The target is a plasmid stabilization protein, or possibly one domain of it, from an unclassified Nitrospirota bacterium. Its binding site is formed largely by loops and strands, with some helical residues.

Target sequence: MGGLSPYRLTYSQVCRSLIKKLHSKIKPALKNEIERLSATPFLGKPLIEEFEGFHSLPYRRYRIIYRVNNQEKVVEIHFVGHRKDFYEDFRKLLKGGFK

Starting binder, an 83-residue miniprotein: MSIKEKIEKRREEYIKSARKRKEKLEAKGLSKEIIIEATANMLIELFADGNLGPMAPHPAEGIGDFDFDEAKELFLEIAREVQ

The site mixes basic target residues (Arg36, Lys45, Arg60, Arg63, Arg83, Lys84) with nonpolar and aromatic ones (Phe42, Leu43, Pro46, Ile48, Pro58, Tyr87). All structures and effects on binding are computed predictions, not measurements. Each mutant is built on and compared with the baseline, the best design so far, and all substitutions are in the binder.

The I34E/A48L mutant is expected to be a much weaker binder than the starting design. Both sites lie in helix 2, where Ile34 packs against target Thr40 and Ala48 against target Arg83, which also hydrogen-bonds to the Ala48 backbone. The mutant has no reliable modelled placement, and added charge and added bulk cannot be separated as causes.

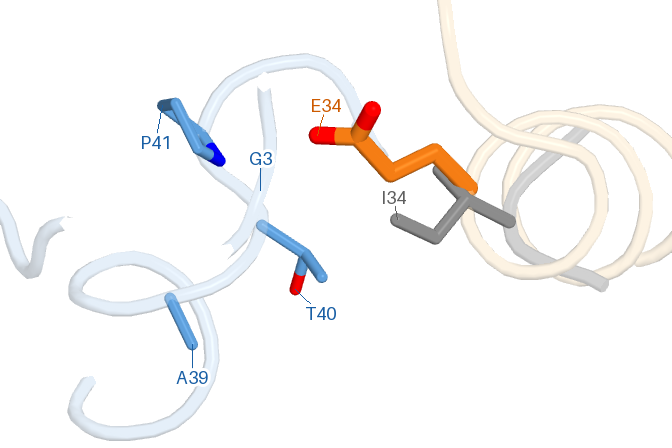
I34E near target Thr40 and Pro41, with the old side chain gray, the new one orange and target residues blue. Dashes in these pictures mark polar contacts in a single prediction; a bond that most other predictions lack is treated as absent in the text.

With R21D, predicted affinity is lower. Arg21, in helix 1, hydrogen-bonds to the backbone of target Phe42 and Gly44. Aspartate is short and cannot donate such bonds, which may explain why no dependable complex is obtained.

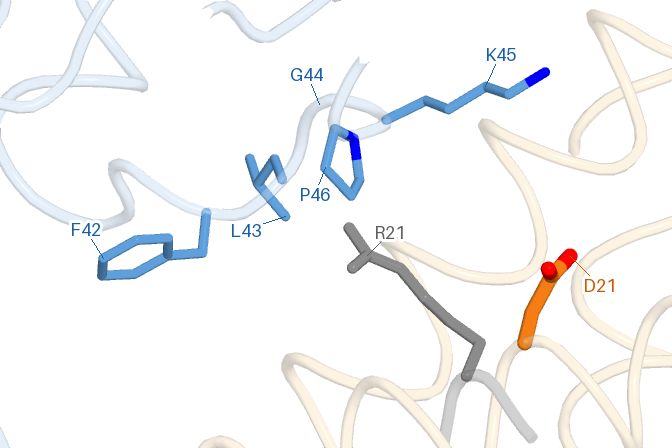
R21D beside the target segment from Phe42 to Pro46.

L25Y/M42H also scores below the baseline. Leu25, in helix 1, has no consistent target contact, while Met42, in helix 2, lies against target Lys45. Histidine may suit the lysine's hydrocarbon stem less well than flexible methionine, but the mutant's placement is uncertain and the tyrosine could contribute.

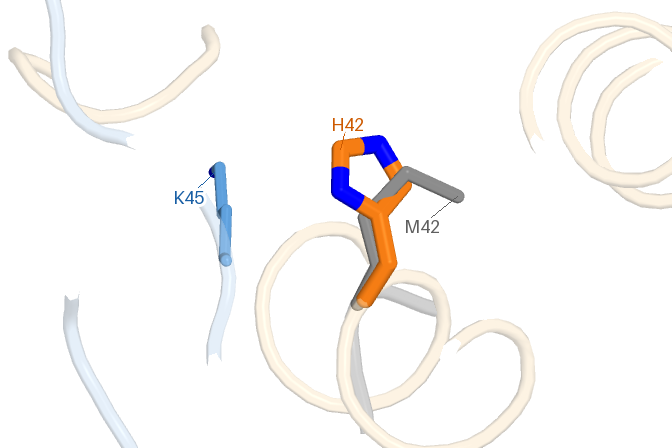
M42H with target Lys45.

R21E/F68L is expected to reduce affinity sharply. It removes the Arg21 hydrogen-bond donor together with the helix 3 aromatic ring that covers target Pro58, Tyr59 and Arg60. Either loss could matter, and the model finds no convincing arrangement.

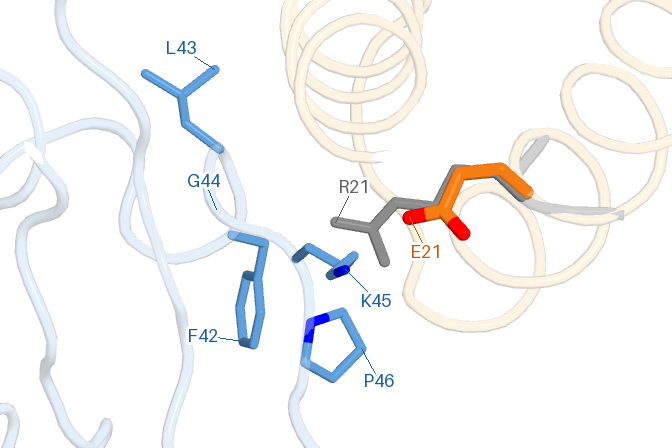
R21E near target Phe42 to Pro46, with the mutant overlaid on the earlier design's pose.

A56S is expected to enhance affinity greatly and becomes the baseline. Ala56, in the loop after helix 2, rests on target Tyr87, whereas Ser56 makes no persistent target contact. Binder Pro54 also loses its packing against target Ile48. These contacts do not explain the gain, though the polar hydroxyl might favor a different loop conformation.

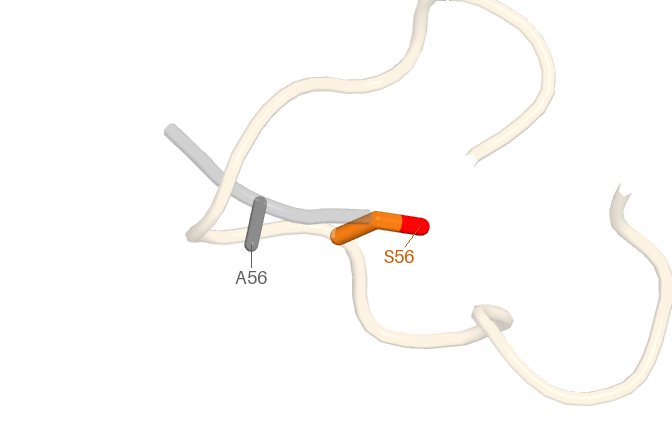
A56S, with the old binder overlaid on the new pose and no target residue close enough to draw.

The R21Y/M55F/P57A/H58K mutant is expected to be a stronger binder, and all four substitutions are carried forward. Tyr21 gives up the arginine's hydrogen bond to target Gly44 but packs against both Lys45 and Pro46 of the target. In the loop, Phe55 settles on target Leu47, where methionine only grazed target Ile48 and Tyr87. Ala57 and Lys58 brush target Tyr87, replacing residues without stable contacts. Broader aromatic packing plausibly helps, although no substitution is tested alone.

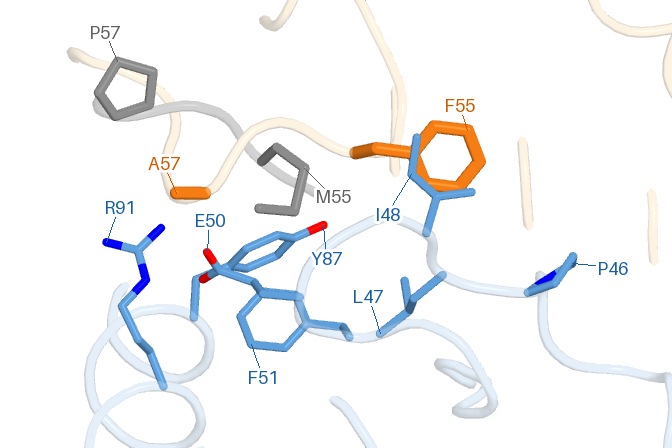
M55F and P57A among target residues including Leu47, Ile48, Phe51 and Tyr87.

Predicted affinity is much lower for K24P/I34F/E45L/A57L. Glu45, in helix 2, forms salt bridges with target Lys45 and Arg63 and a hydrogen bond with target Ser56; leucine fills that position but offers only packing. Pro24, which may distort helix 1, and Leu57 lose light contacts with target Pro46 and Tyr87, respectively. Phe34 reaches beyond target Thr40 to Phe42 and Leu43, but the binder shifts and its Leu30 leaves target Phe42. The new packing appears not to offset these losses.

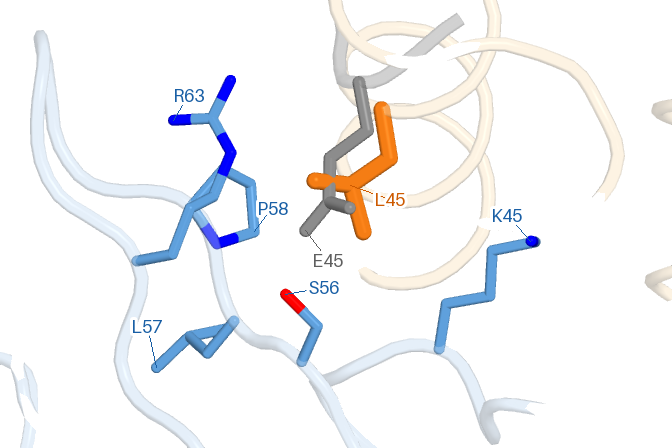
E45L with target Lys45, Ser56, Leu57, Pro58 and Arg63.

A48S leaves predicted affinity essentially unchanged and is not retained. Serine keeps the alanine's packing and backbone hydrogen bond with target Arg83 and adds a hydrogen bond to target Arg63. A small polar residue seems to fit, but the extra bond brings no evident benefit, perhaps because it only replaces bonds to water.

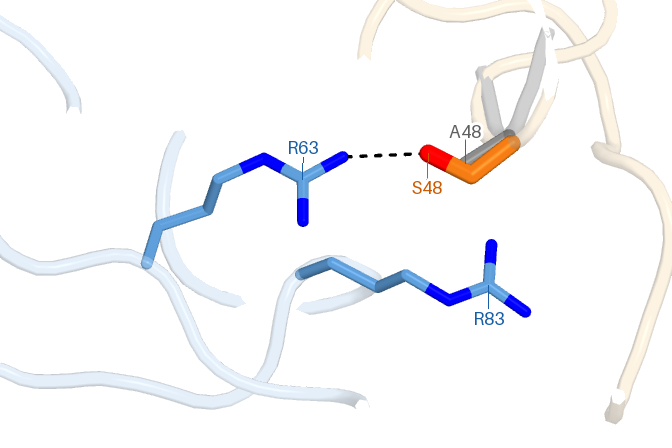
A48S with target Arg63 and Arg83.

E37D/M42K/P54G/A57I scores far below the baseline. In helix 2, Glu37 pairs with target Arg36 and packs on target Leu43, contacts that shorter aspartate may not reach, and Lys42 puts a positive charge where methionine met target Lys45. In the loop, Pro54 and Ala57 have only marginal target contacts, but glycine adds flexibility and isoleucine adds bulk. Without a trustworthy mutant complex, these explanations remain tentative.

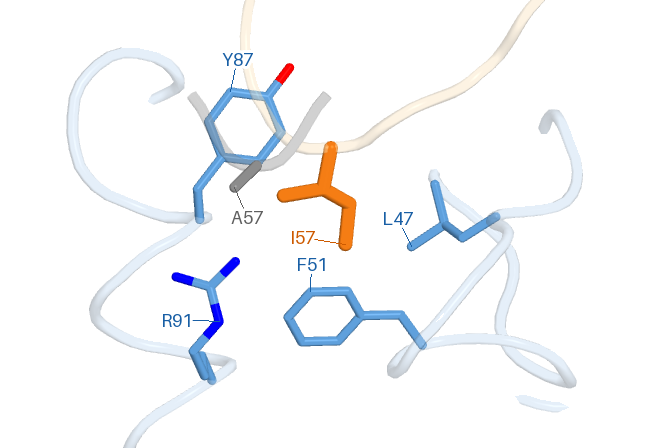
A57I near target Leu47, Phe51, Tyr87 and Arg91.

A48L alone is expected to reduce affinity strongly. Leucine still touches target Arg83, but the backbone hydrogen bond disappears. Target Lys45 loses its salt bridge with binder Glu45 and its packing with binder Tyr21 and Met42, while the binder loop makes new contacts with target Lys45, Leu47 and Phe51. Since alanine and serine both fit, leucine is probably too large and disturbs the surrounding interface.

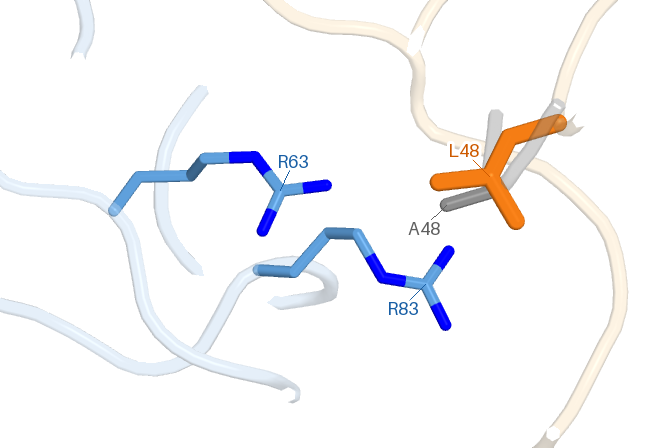
A48L with target Arg63 and Arg83.

The loop mutant A57E/G64N is expected to be a far weaker binder. The Gly64 backbone hydrogen-bonds to target Arg83, whereas Asn64 merely skims target Arg61, and Glu57 loses the slight contact with target Tyr87. The binder shifts, and its Tyr21 and Glu45 no longer pack on target Lys45. Glycine may permit a backbone geometry needed here, although the glutamate could share responsibility.

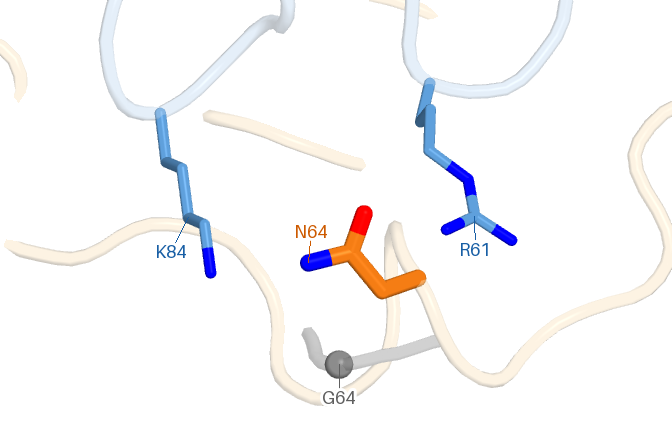
G64N near target Arg61 and Lys84, with the old binder overlaid on the new pose.

Predicted affinity is higher for K24M/I63V, which becomes the baseline. In helix 1, Met24 packs against target Pro46, which lysine scarcely reached. In the loop, Val63 makes a backbone hydrogen bond to target Arg83, which isoleucine only brushed in the preceding baseline. A nonpolar partner for proline and a smaller side chain beside arginine could each contribute.

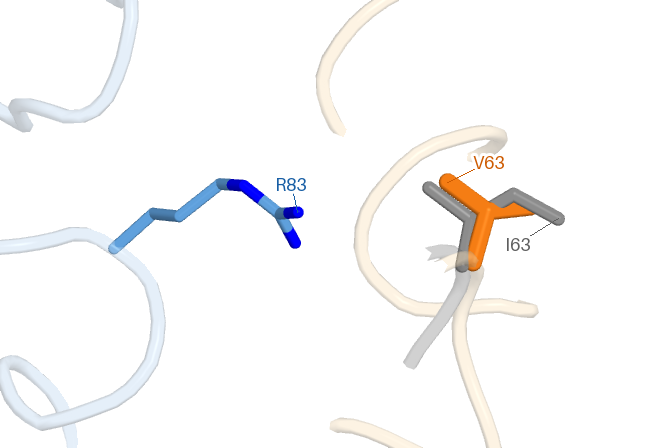
I63V with target Arg83.

D49Y/A57L scores well below this baseline. Asp49, in helix 2, forms a salt bridge with target Arg63; tyrosine instead packs on target Arg83 and hydrogen-bonds to its backbone. Leu57, like alanine, only grazes target Tyr87. Binder Glu45 loses its bonds to target Lys45 and Ser56, and binder Ala48 its bond to target Arg83, suggesting that the added bulk disrupts the polar network.

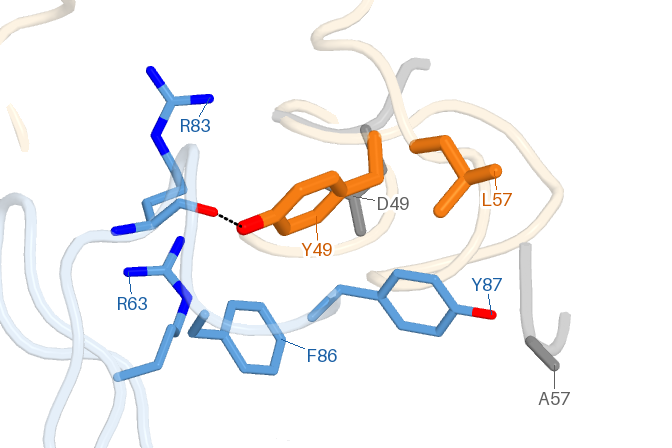
A57L and D49Y near target Arg63, Arg83, Phe86 and Tyr87, with the old binder overlaid on the new pose.

Y21R/E45R/D69Y/K72Y is expected to lower affinity severely. It removes the Tyr21 ring from target Lys45 and Pro46 and reverses the charge that pairs with target Lys45 and Arg63. In helix 3, tyrosines replace Asp69, marginally touching target Arg60, and Lys72, close to the like-charged target Arg36. Repulsion at position 45 is a likely cause, but the mutant cannot be placed with confidence.

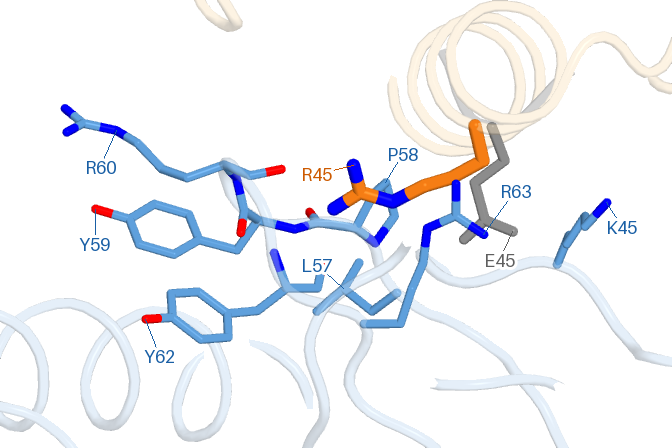
E45R near target Lys45, Pro58 and Arg63, with the mutant overlaid on the earlier design's pose.

For M24Y/M42D, predicted affinity is much lower. Tyr24 preserves the packing on target Pro46, and Asp42 retains contact with target Lys45 while adding a salt bridge. Binder Phe55, however, loses the packing it has on target Ile48 in the baseline. The local contacts do not account for so large a decline, and a new salt bridge clearly need not improve a design.

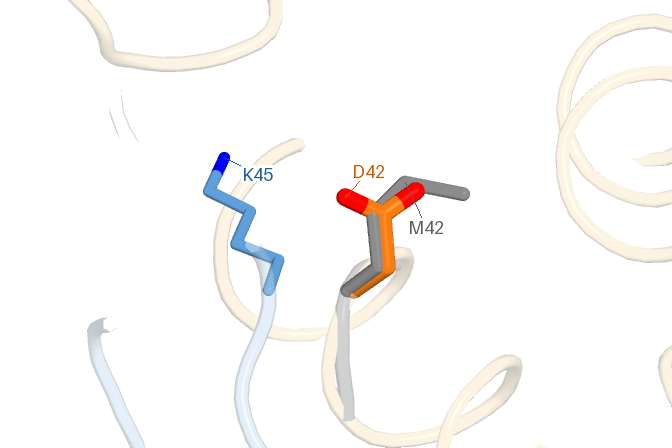
M42D with target Lys45.

N41K/E45L/A57W/F68Y is expected to be a much weaker binder. In helix 2, Lys41 trades the asparagine's hydrogen bond to the target Leu43 backbone for a salt bridge with target Glu33, and approaches the like-charged target Arg36. Leu45 again forfeits the glutamate's polar bonds. Trp57 spreads over target Glu50, Phe51 and Tyr87, and Tyr68 hydrogen-bonds to the target Pro58 backbone. These gains appear insufficient, and binder Leu30, Phe55 and Lys58 all lose packing.

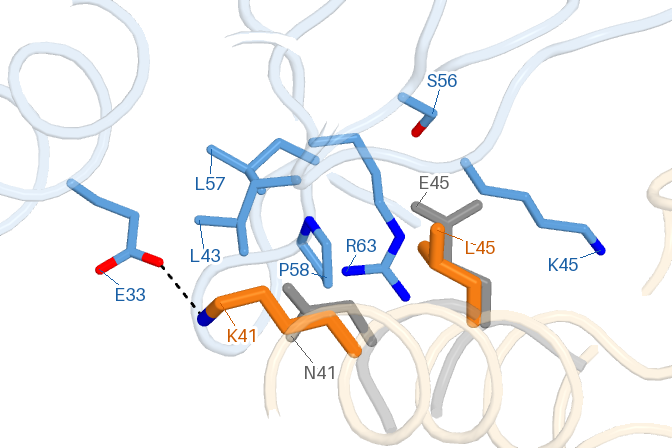
E45L and N41K among target residues including Glu33, Leu43, Lys45, Pro58 and Arg63.

The loop mutant D65N/F66W scores far below the baseline. Neutral Asn65 loses the aspartate's salt bridge with target Lys84. Trp66 packs on target Arg83, which phenylalanine hardly touched, but binder Ala48 loses its backbone bond to that arginine. Both lost charge and crowding may be involved.

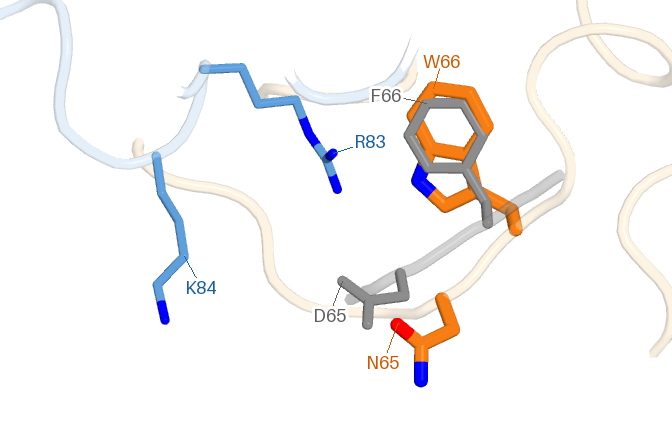
D65N and F66W with target Arg83 and Lys84.

A38N/E45Y/K58E/D65E is expected to reduce affinity substantially. Polar asparagine replaces Ala38 of helix 2 against target Leu43, and Tyr45 removes the charge facing target Lys45 and Arg63. Glutamates replace Lys58, which by now packs on target Tyr87, and Asp65, the partner of target Lys84. No credible complex emerges to distinguish these effects.

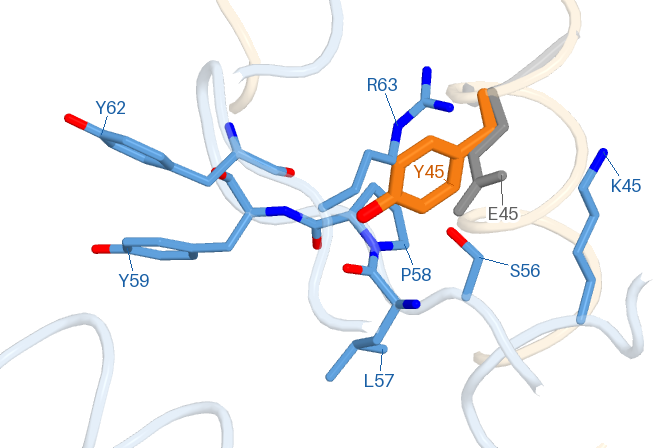
E45Y near target Lys45, Ser56, Pro58 and Arg63, with the mutant overlaid on the earlier design's pose.

The best design overall carries R21Y, K24M, M55F, A56S, P57A, H58K and I63V. Its interface is modelled with confidence, and its predicted affinity is much higher than that of the starting design.

Final binder: MSIKEKIEKRREEYIKSARKYKEMLEAKGLSKEIIIEATANMLIELFADGNLGPFSAKPAEGVGDFDFDEAKELFLEIAREVQ

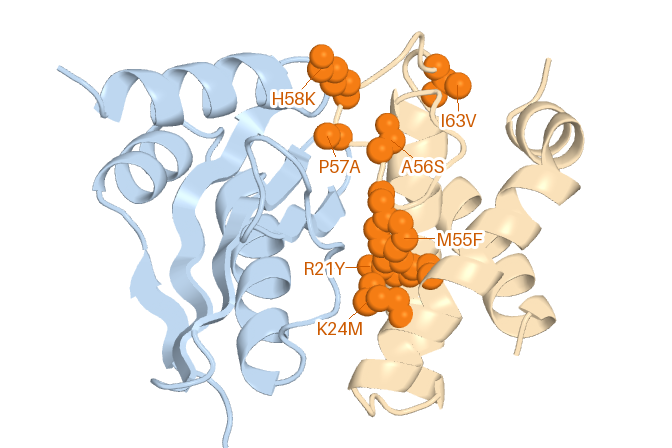
The final complex, with the target pale blue, the binder pale orange and side chains that differ from the start as orange spheres.

The predictions favor a binder that meets this target's basic residues with acidic side chains: Glu45 for target Lys45 and Arg63, Asp49 for target Arg63, Glu37 for target Arg36 and Asp65 for target Lys84. Around these, they favor aromatic or nonpolar packing, with Tyr21, Met24 and Met42 on target Lys45 and Pro46, Phe55 on target Ile48, and Phe68 on target Pro58 to Arg60. Binder Leu30, Ile34, Ala38 and Asn41 cover target Thr40 to Leu43. Target Arg83 appears best served by backbone hydrogen bonds from compact residues, namely alanine or serine at binder position 48, Val63 and Gly64.

Single substitutions give the firmest guidance, favoring serine over alanine at binder position 56 and disfavoring leucine at 48 and aspartate at 21. Evidence from combined substitutions is less certain, but argues against removing the negative charge at 45, replacing Met42 with a polar or charged residue, or installing a bulky or acidic side chain in place of Ala57.